# Side-chain replacements in an antibody Fv against a plasmid stabilization system protein

The target was a plasmid stabilization system protein.

Target sequence: MTYRIVWQPNATNAAVRFLRDDPAGLAAVYEAVDTLAKEPRPAQSVAYGPTARRLRVGDYRVLYVIDDDVIHILVTHLGRTP

Starting Fv, with heavy chain (HC) and light chain (LC) each numbered sequentially: VH: QVQLQESGAELVRPGASVKLSCKASGYTFTDHDMNWVKQRPGQGLEWIGNIDPSDGDTNYNQKFKDKATLTVDKSSNTAYIQLSSPTSEDSAVYYCTRYDKGKAYWGQGTTLTVSA VL: DIQLTQSPALMSASPGEKVTMTCSASSSVNNMYWYQQKPRSSPKPWIYLTSKLASGVPARFSGSGSGTSYSLTISSMEAEDAATYYCQQYSGITVTFGGGTKLELK

Here is the predicted structure of the unmutated complex.
């Protein structure tokens, strides 16, 4: 089963900003997020809401929402820890 | 099956620090944030904050930043909330809760009474 | 922090009436979640992902909305629907509840 991944504009904008100073880190983020398509609840993620999870990728945290009925993932936030 | 067992009711005097507990079972403790929610009698629900049990990282409602401290003990699968300098406004039921797959699991609630 | 304002704080409905309550967010959120709470009970999940009913929730309930404006609707009030309903959001780093709408049977 393959989930469709949609990036919310604010998460896309954050990714563009981080890409400027950390292209290798963002490449890892994109790869990890793409893996969610076939493994939506991987071990490096933690549930923080009923349909909401936080994925850890190095210093980055990706927030995303899973809809199992229509097989979608919405990436809602991308942040980096200090 | 998922269970969240909270500590028993507490009666404390103003200013006496108090620590409430929530023991988790039936799931991998480090896979889910633990949330704490306050409800005063006849009042609404207030999210206090959450803690990621895997690394101890916390997020707080701004209202509770100076009141509550969330911690975990991974060896006992237990989450804690410590309330500093309690006042009568801190008298409430305190719930621990975690979420997964469209569900919410709630502890039974701990009643805290702060009386002069 | 995203603030959630529920309206009305208190309402009454007779059996069979259509009930609509609202939840407004201080900034745009992706989805809204709703809980039902009866006295001396913990809140129960009621609506998730804005419009999906939690397990066991009667079909007379529906949810809708987007952006900053969301609602819960009961197409035909029943006595067992008397409860307090809370909205909740998970779109940011912090999690917030609305202040609740208490629905009473008239």
């Amino acid at each position: 089963m393959t989930y469709r991944i949609v990036w919310q504009p604010n998460a896309t904008n954050a990714a563009v900003r981080f890409l400027r100073d950390d292209p290798a880190g963002l490449a890892a983020v994109y790869e990890a997020v793409d893996t969610l398509a076939k493994e939506p609840r991987p071990a490096q993620s933690v549930a923080y809401g009923p349909t909401a999870r936080r994925l850890r990728v190095g210093d980055y945290r990706v927030l995303y929402v899973i809809d199992d009925d229509v097989i979608h993932i919405l990436v809602t936030h991308l942040g980096r820890t200090p | 099956q998922v269970q969240l067992q909270e500590s028993g009711a507490e009666l404390v005097r103003p200013g006496a620090s108090v620590k409430l507990s929530c023991k988790a079972s039936g799931y991998t403790f480090t896979d889910h944030d633990m949330n704490w929610v306050k409800q005063r009698p006849g009042q609404g629900l207030e999210w206090i904050g959450n803690i990621d049990p895997s690394d101890g990282d916390t997020n707080y409602n701004q209202k509770f930043k100076d009141k509550a401290t969330l911690t975990v003990d991974k060896s006992s699968n237990t989450a804690y909330i410590q309330l500093s300098s309690p006042t009568s406004e801190d008298s409430a039921v305190y719930y621990c809760t975690r979420y997964d797959k469209g569900k919410a699991y709630w502890g039974q609630g701990t009643t805290l009474t702060v009386s002069a | 922090d995203i603030q959630l304002t529920q309206s009305p704080a208190l309402m009454s409905a007779s059996p069979g009436e259509k009930v609509t309550m609202t939840c407004s967010a201080s900034s745009s959120v992706n989805n809204m979640y709703w809980y039902q709470q009866k006295p001396r009970s913990s809140p129960k999940p009621w609506i998730y992902l804005t419009s999906k009913l939690a397990s066991g929730v009667p079909a007379r309930f529906s949810g809708s909305g987007s952006g900053t404006s969301y609602s819960l609707t009961i197409s035909s009030m029943e006595a067992e629907d008397a409860a307090t309903y809370y909205c909740q959001q998970y779109s940011g780093i912090t999690v917030t509840f609305g202040g609740g709408t208490k629905l009473e049977l008239k």

All structures and binding outcomes here were computed, not measured.

## Variant 1

HC D31F was combined with LC Y48G/Y90V. HC Asp31 had formed a backbone hydrogen bond with target Ala47, LC Tyr48 had rested on target Thr51, and LC Tyr90 had covered target Tyr48, Gly49 and Pro50.

For this variant, binding probably deteriorated, so the starting design remained the incumbent. Phe31 lost the hydrogen bond, Gly48 made no lasting contact, and Val90 reached only target Tyr48. Removing two aromatic rings plausibly left the interface underfilled.

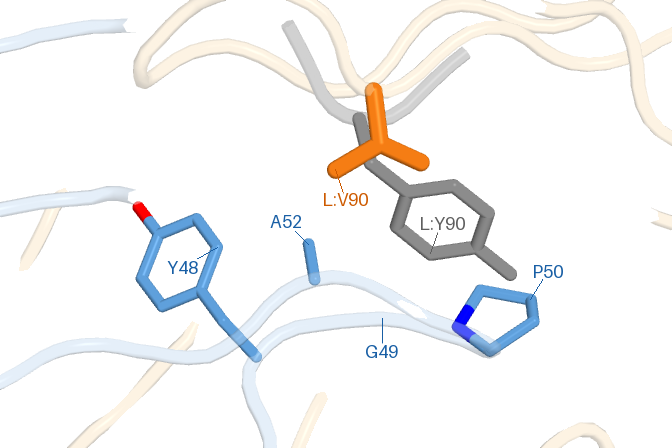
LC Y90V near target Tyr48, Gly49 and Pro50, with the old side chain gray, the new one orange and target residues blue. Dashes in these pictures mark polar contacts in a single prediction; only those that persist from model to model count as bonds in the text.

## Variant 2

The replacements were HC D31F/D52E/D100I. Asp31 had bonded to the target's Ala47 backbone, Asp52 had formed salt bridges with target Arg54 and Arg56, and Asp100 had grazed target Pro50.

The set was likely detrimental to binding. Glu52 kept both salt bridges, but Phe31 again lost its bond, and HC Ser54 lost one to target Arg56. Preserving the charge at HC 52 was not enough in this combination.

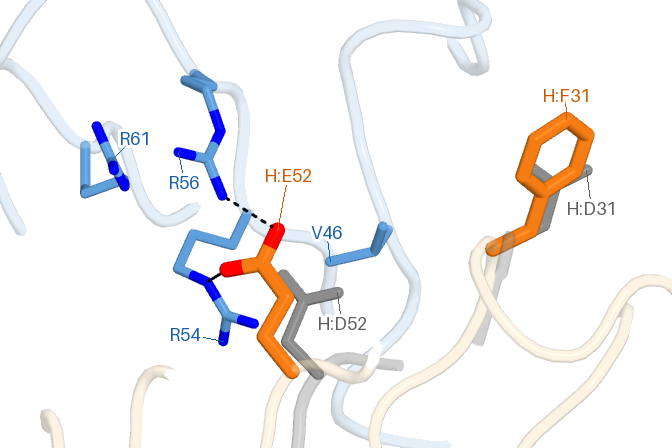
HC D52E and D31F with target Val46, Arg54, Arg56 and Arg61.

## Variant 3

LC L49F replaced a CDR-L2 leucine that lay against target Thr51 and Asp67.

The variant was predicted to be a weaker binder than the incumbent. Phe49 kept both contacts and added target Val65 and Ile66, so the contacts do not explain the loss. Touching more of the target need not mean fitting it better.

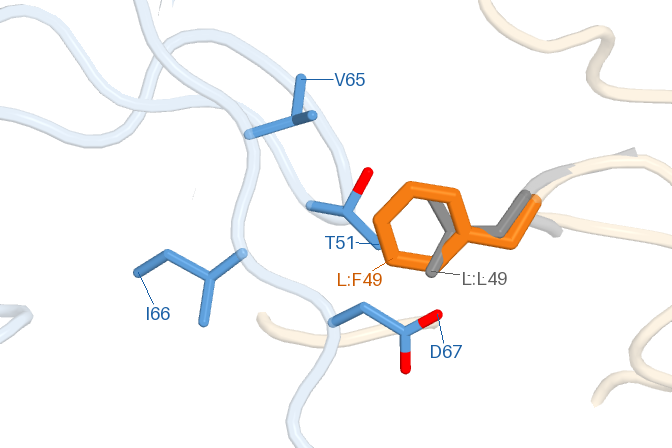
LC L49F beside target Thr51, Val65, Ile66 and Asp67.

## Variant 4

HC D52Y replaced the CDR-H2 aspartate that touched target Val46 and paired with target Arg54 and Arg56.

Carrying this replacement, the modelled complex appeared far less stable, and no reliable binding arrangement emerged. A bulky, neutral ring presumably could not stand in for a compact carboxylate facing two arginines.

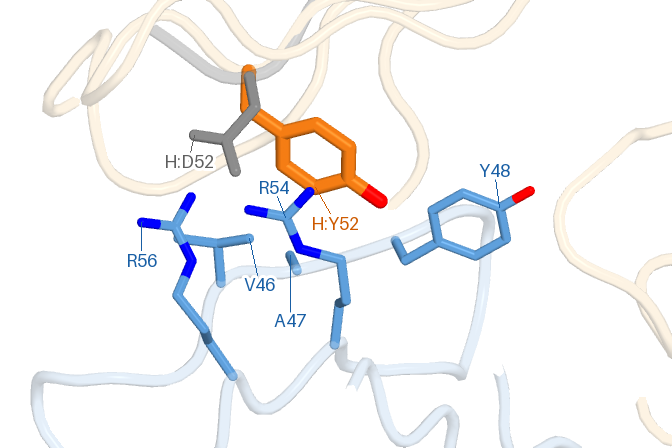
HC D52Y with target Val46, Tyr48, Arg54 and Arg56.

## Variant 5

HC D55E/Y99I came with LC G92V. HC Asp55 had brushed target Arg61, HC Tyr99 had covered target Gly49 and Pro50, and LC Gly92 had skimmed target Tyr48 and Leu63.

Binding probably deteriorated. Glu55 gained salt bridges to target Arg56 and Arg61, and Ile99 kept the tyrosine's partners, but HC Gly102 lost its backbone bond to target Pro50. Isoleucine may cover proline less well than a flat ring does, though that replacement was not tested alone.

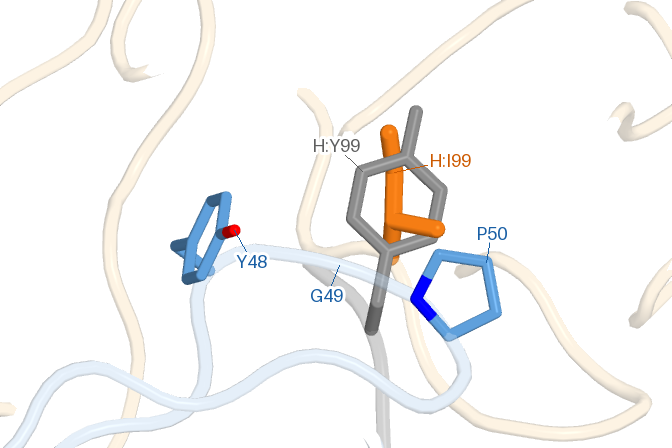
HC Y99I next to target Tyr48, Gly49 and Pro50.

## Variant 6

LC G92A added a methyl group to the CDR-L3 glycine that lay at the fringe of target Tyr48 and Leu63.

It was likely detrimental relative to the incumbent. Ala92 remained peripheral, while a hydrogen bond with target Tyr48 passed from LC Tyr90 to LC Ile93. The loop seemed to adjust, but this offers no clear reason for the decline.

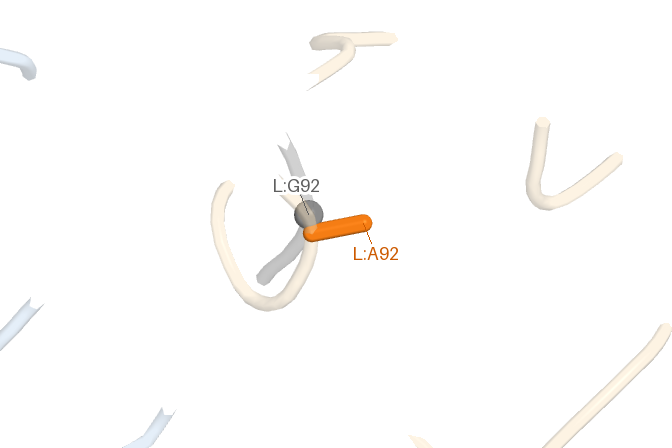
LC G92A, with no target residue near enough to be drawn.

## Variant 7

HC H32F joined LC N30D/L49I. HC His32 had touched target Ala47, LC Asn30 had hydrogen-bonded to target Gln8 and touched Leu74, and LC Leu49 had met target Thr51 and Asp67.

This variant was a weaker binder in the prediction. Phe32 and Ile49 kept their predecessors' partners, whereas Asp30 lay against target Gln8 and Thr76 without the hydrogen bond. Losing that bond may have contributed.

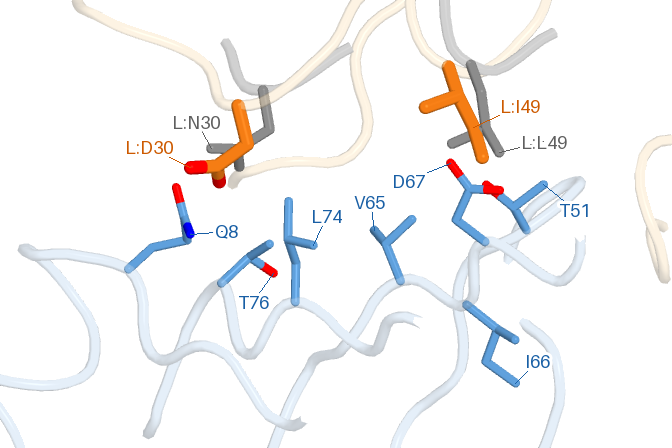
LC L49I and N30D with target Gln8, Thr51, Asp67, Leu74 and Thr76.

## Variant 8

HC D31M/D55W/D100V exchanged three aspartates. Asp31 had bonded to the target's Ala47 backbone, while Asp55 and Asp100 had lightly touched target Arg61 and Pro50, respectively.

The computed complex appeared less stable than the incumbent's. Met31 kept the backbone bond and Trp55 leaned on target Arg56, but that arginine lost its links to HC Asp52 and Ser54. Trading polar partners for a neutral ring probably served it poorly.

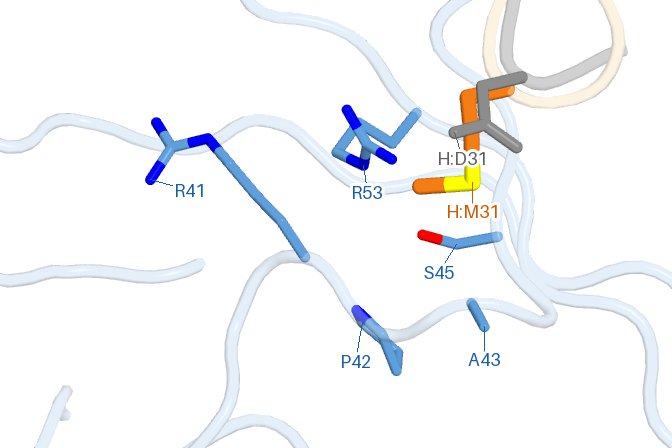
HC D31M with target Arg41, Pro42, Ala43, Ser45 and Arg53.

## Variant 9

HC D100E accompanied LC Y48F/L49M. HC Asp100 had grazed target Pro50, both LC residues had touched target Thr51, and Leu49 had also reached target Asp67.

Binding to the target probably weakened. These contacts all survived, and Met49 added target Val65, leaving no visible cause for the loss.

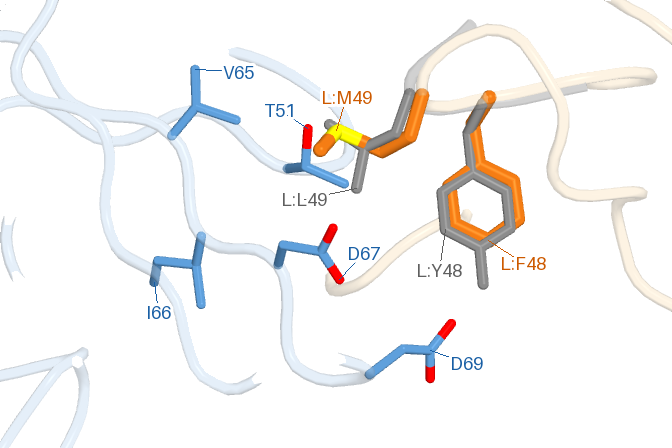
LC L49M and Y48F near target Thr51, Val65 and Asp67.

## Variant 10

HC D33V/D100Y was paired with LC N31R. HC Asp33 had engaged the target's Ala47 backbone, Tyr48 and, through a salt bridge, Arg54. HC Asp100 and LC Asn31 had only brushed target Pro50 and Val65, respectively.

The combination was likely detrimental, and the model could not place the binder with confidence. Valine's lack of a polar group may have mattered, as may the extra bulk at the other two sites.

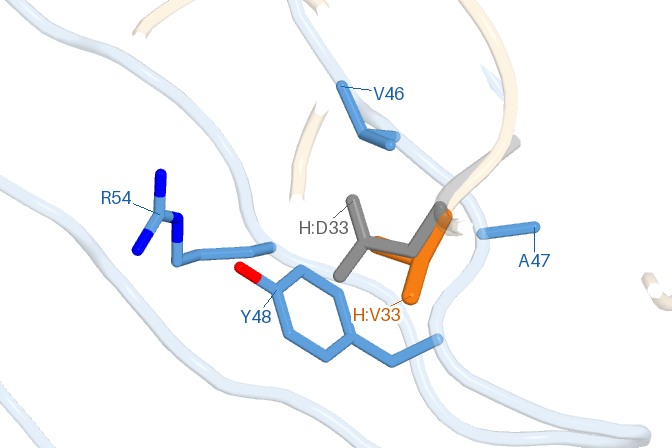
HC D33V with target Val46, Ala47, Tyr48 and Arg54.

## Variant 11

HC D33T was combined with LC S91N/I93F. HC Asp33 had contacted target Ala47, Tyr48 and Arg54, LC Ser91 had skimmed target Thr76, and LC Ile93 had rested on target His77.

The variant was predicted to be a stronger binder and became the incumbent. Thr33 gave up the salt bridge but touched target Val46 and added a hydrogen bond to the Ala47 backbone. Phe93 spread across target Tyr48, Arg54, Arg61, Leu63 and His77, while Asn91 stayed peripheral. HC Asn50 and Asn59 also gained hydrogen bonds to target Tyr48. Both the threonine's hydroxyl and the broad ring plausibly helped, though their shares could not be separated.

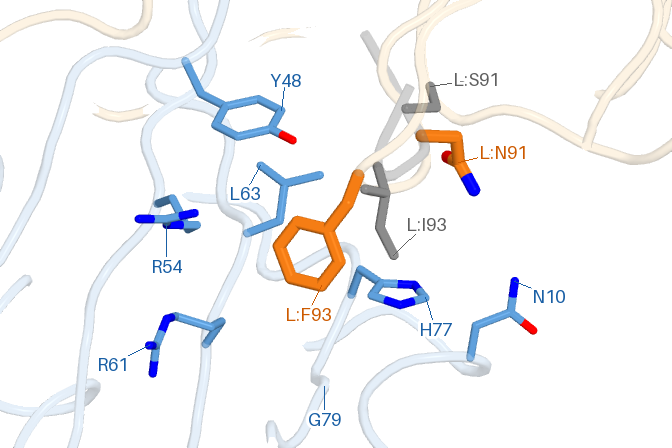
LC I93F and S91N with target Tyr48, Arg54, Arg61, Leu63 and His77.

## Variant 12

HC D31H/N59R came with LC L49K. HC Asp31 had bonded to the target's Ala47 backbone, HC Asn59 had hydrogen-bonded to target Tyr48, and LC Leu49 had touched target Thr51 and Asp67.

The modelled complex appeared less stable than the new incumbent's. His31 kept its bond and Lys49 paired with target Asp69. However, Arg59 sat near target Arg54, and both it and HC Asn50 lacked the earlier bonds to target Tyr48. Repulsion between the arginines was a plausible cost.

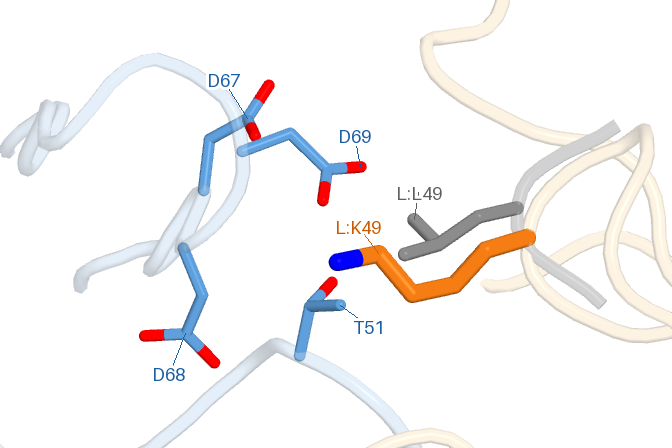
LC L49K with target Thr51, Asp67, Asp68 and Asp69, the old binder superimposed on the new pose.

## Variant 13

HC G102A altered a CDR-H3 glycine whose backbone had hydrogen-bonded to that of target Pro50.

Binding probably improved, and this variant became the incumbent. Ala102 made no lasting target contact. Its neighbor HC Lys101 also lost a backbone bond to target Pro50, but now lay against that proline and away from target Arg41. The methyl group may have steadied the loop in a shape with less charge repulsion.

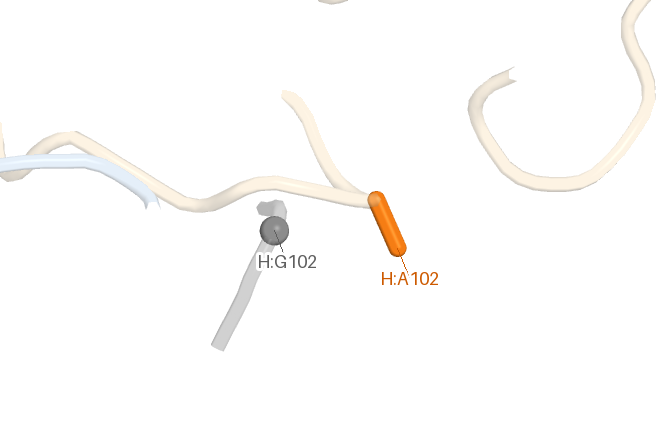
HC G102A, the old binder superimposed on the new pose, with no target residue near enough to be drawn.

## Variant 14

HC D52S/D100S joined LC F93M. HC Asp52 had touched target Val46 and paired with Arg54, HC Asp100 had grazed target Pro50, and LC Phe93 had spanned the patch around target Tyr48 and Leu63.

The set was likely very detrimental to binding. Met93 retained the phenylalanine's partners and Ser100 stayed marginal, but Ser52 hardly reached the target. The missing salt bridge was the leading suspect, consistent with the result for HC D52Y alone.

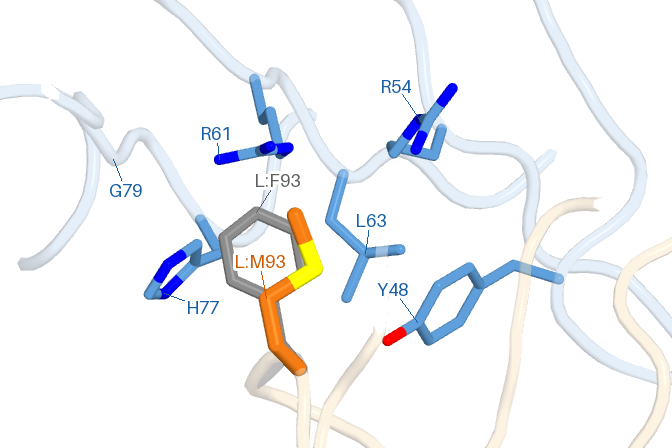
LC F93M among target Tyr48, Arg54, Arg61, Leu63 and His77.

## Variant 15

HC S54L was paired with LC N30F/N91L. All three original residues had made only glancing contacts: HC Ser54 with target Arg56, LC Asn30 with target Gln8 and Thr76, and LC Asn91 with target Leu63, Thr76 and His77.

The variant was expected to bind more weakly. Phe30 settled on target Gln8, but Leu54 stayed marginal, Leu91 lost contact, and HC Lys101 no longer lay against target Pro50. Hydrophobic groups at these largely polar edges probably gained little burial.

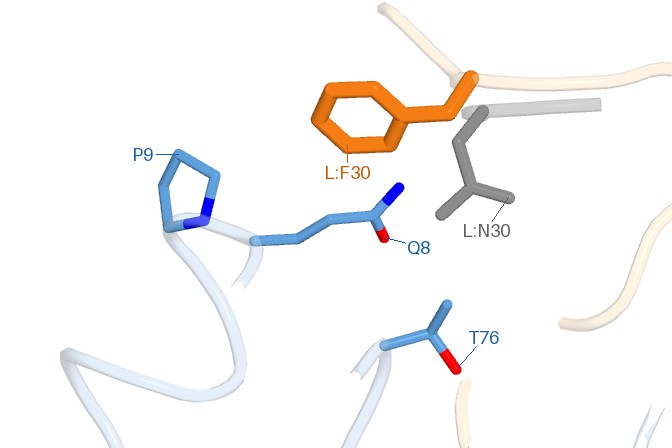
LC N30F beside target Gln8, Pro9 and Thr76.

## Variant 16

LC Y48Q replaced a framework tyrosine that only brushed target Thr51 in the incumbent.

The predicted complex appeared far less stable. Gln48 grazed target Pro50, but HC Lys101 and LC Tyr33 both stopped resting on that proline, and the lysine returned toward target Arg41. The tyrosine probably supported its neighbors, a role its slight direct contact concealed.

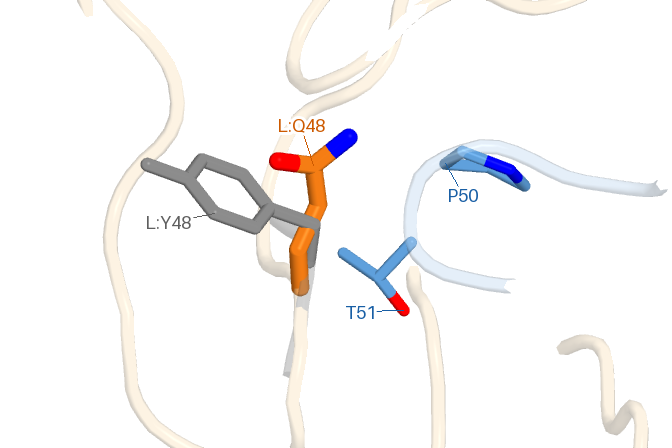
LC Y48Q near target Pro50 and Thr51.

## Variant 17

The replacements were LC N31S/Y90F/G92N. Asn31 had skimmed target Val65 and Leu74, Tyr90 had covered target Gly49 and Pro50, and Gly92 had lightly touched target Leu63 and His77.

For this variant, binding probably improved, making it the incumbent. Ser31 made no lasting contact, and Phe90 kept the ring's contacts without a hydroxyl. Asn92 lay against target His77, and LC Val95 now met target Tyr48. A closer CDR-L3 fit may explain the gain, although no replacement was isolated.

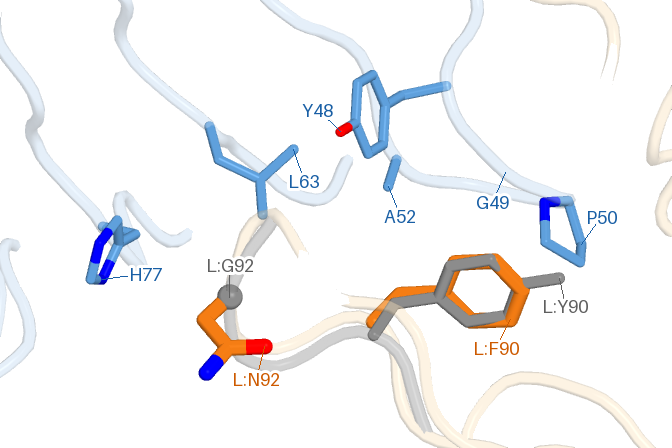
LC Y90F and G92N with target Tyr48, Gly49, Pro50, Leu63 and His77.

## Variant 18

HC D52H/K101S was combined with LC K52I. HC Asp52 had paired with target Arg54 and Arg56, HC Lys101 had rested on target Pro50, and LC Lys52 had paired with target Asp67 and Asp69.

These replacements were likely very detrimental, and the incumbent stood. The binder shifted on the target. His52 contacted target Val46, Ala47 and Tyr48 without salt bridges, while Ser101 and Ile52 lost contact. Removing charge pairs from both chains probably loosened the arrangement.

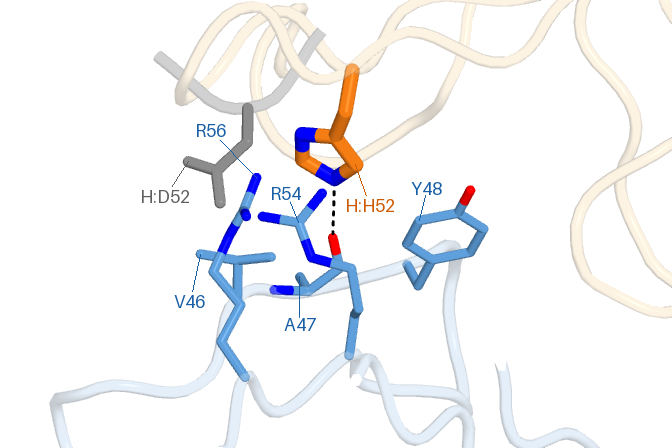
HC D52H with target Val46, Ala47, Tyr48, Arg54 and Arg56.

## What the target asks of a binder

The best design was variant 17, which carried HC D33T/G102A and LC N31S/Y90F/S91N/G92N/I93F. It was predicted to bind far better than the starting Fv, with a confidently modelled interface.

Final sequence: VH: QVQLQESGAELVRPGASVKLSCKASGYTFTDHTMNWVKQRPGQGLEWIGNIDPSDGDTNYNQKFKDKATLTVDKSSNTAYIQLSSPTSEDSAVYYCTRYDKAKAYWGQGTTLTVSA VL: DIQLTQSPALMSASPGEKVTMTCSASSSVNSMYWYQQKPRSSPKPWIYLTSKLASGVPARFSGSGSGTSYSLTISSMEAEDAATYYCQQFNNFTVTFGGGTKLELK

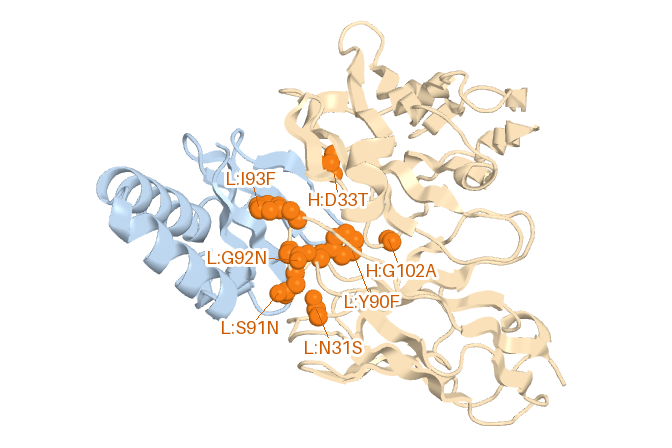
The whole final complex, with the target pale blue, the binder pale orange and side chains that differ from the start as orange spheres.

The predictions favored close coverage of the target's Val46 to Thr51 stretch. The best design used a small hydroxyl side chain at HC 33 for the target's Ala47 backbone, and asparagines at HC 50 and 59 for target Tyr48. Aromatic rings at HC 99, LC 33 and LC 90 surrounded target Pro50. Phenylalanine at LC 93 covered the patch extending to target Leu63 and His77, with asparagine beside it at LC 92. Less directly, alanine at HC 102 and tyrosine at LC 48 seemed to help position the contacting residues.

The predictions also favored complementary charges on either side. Aspartates at HC 52, 55 and 57 faced target Arg54, Arg56 and Arg61, while lysine at LC 52 faced target Asp67 and Asp69. Every variant that removed the negative charge at HC 52 fared far worse.

They argued against placing positive charge near the target's arginines, giving up the rings at LC 48 and 90, and adding hydrophobic bulk at polar edges. No variant that replaced LC Leu49 was predicted to bind better, even when it added contacts. Because most replacements came in groups, the firmest lessons concern those tested alone, at HC 52 and 102 and LC 48 and 49.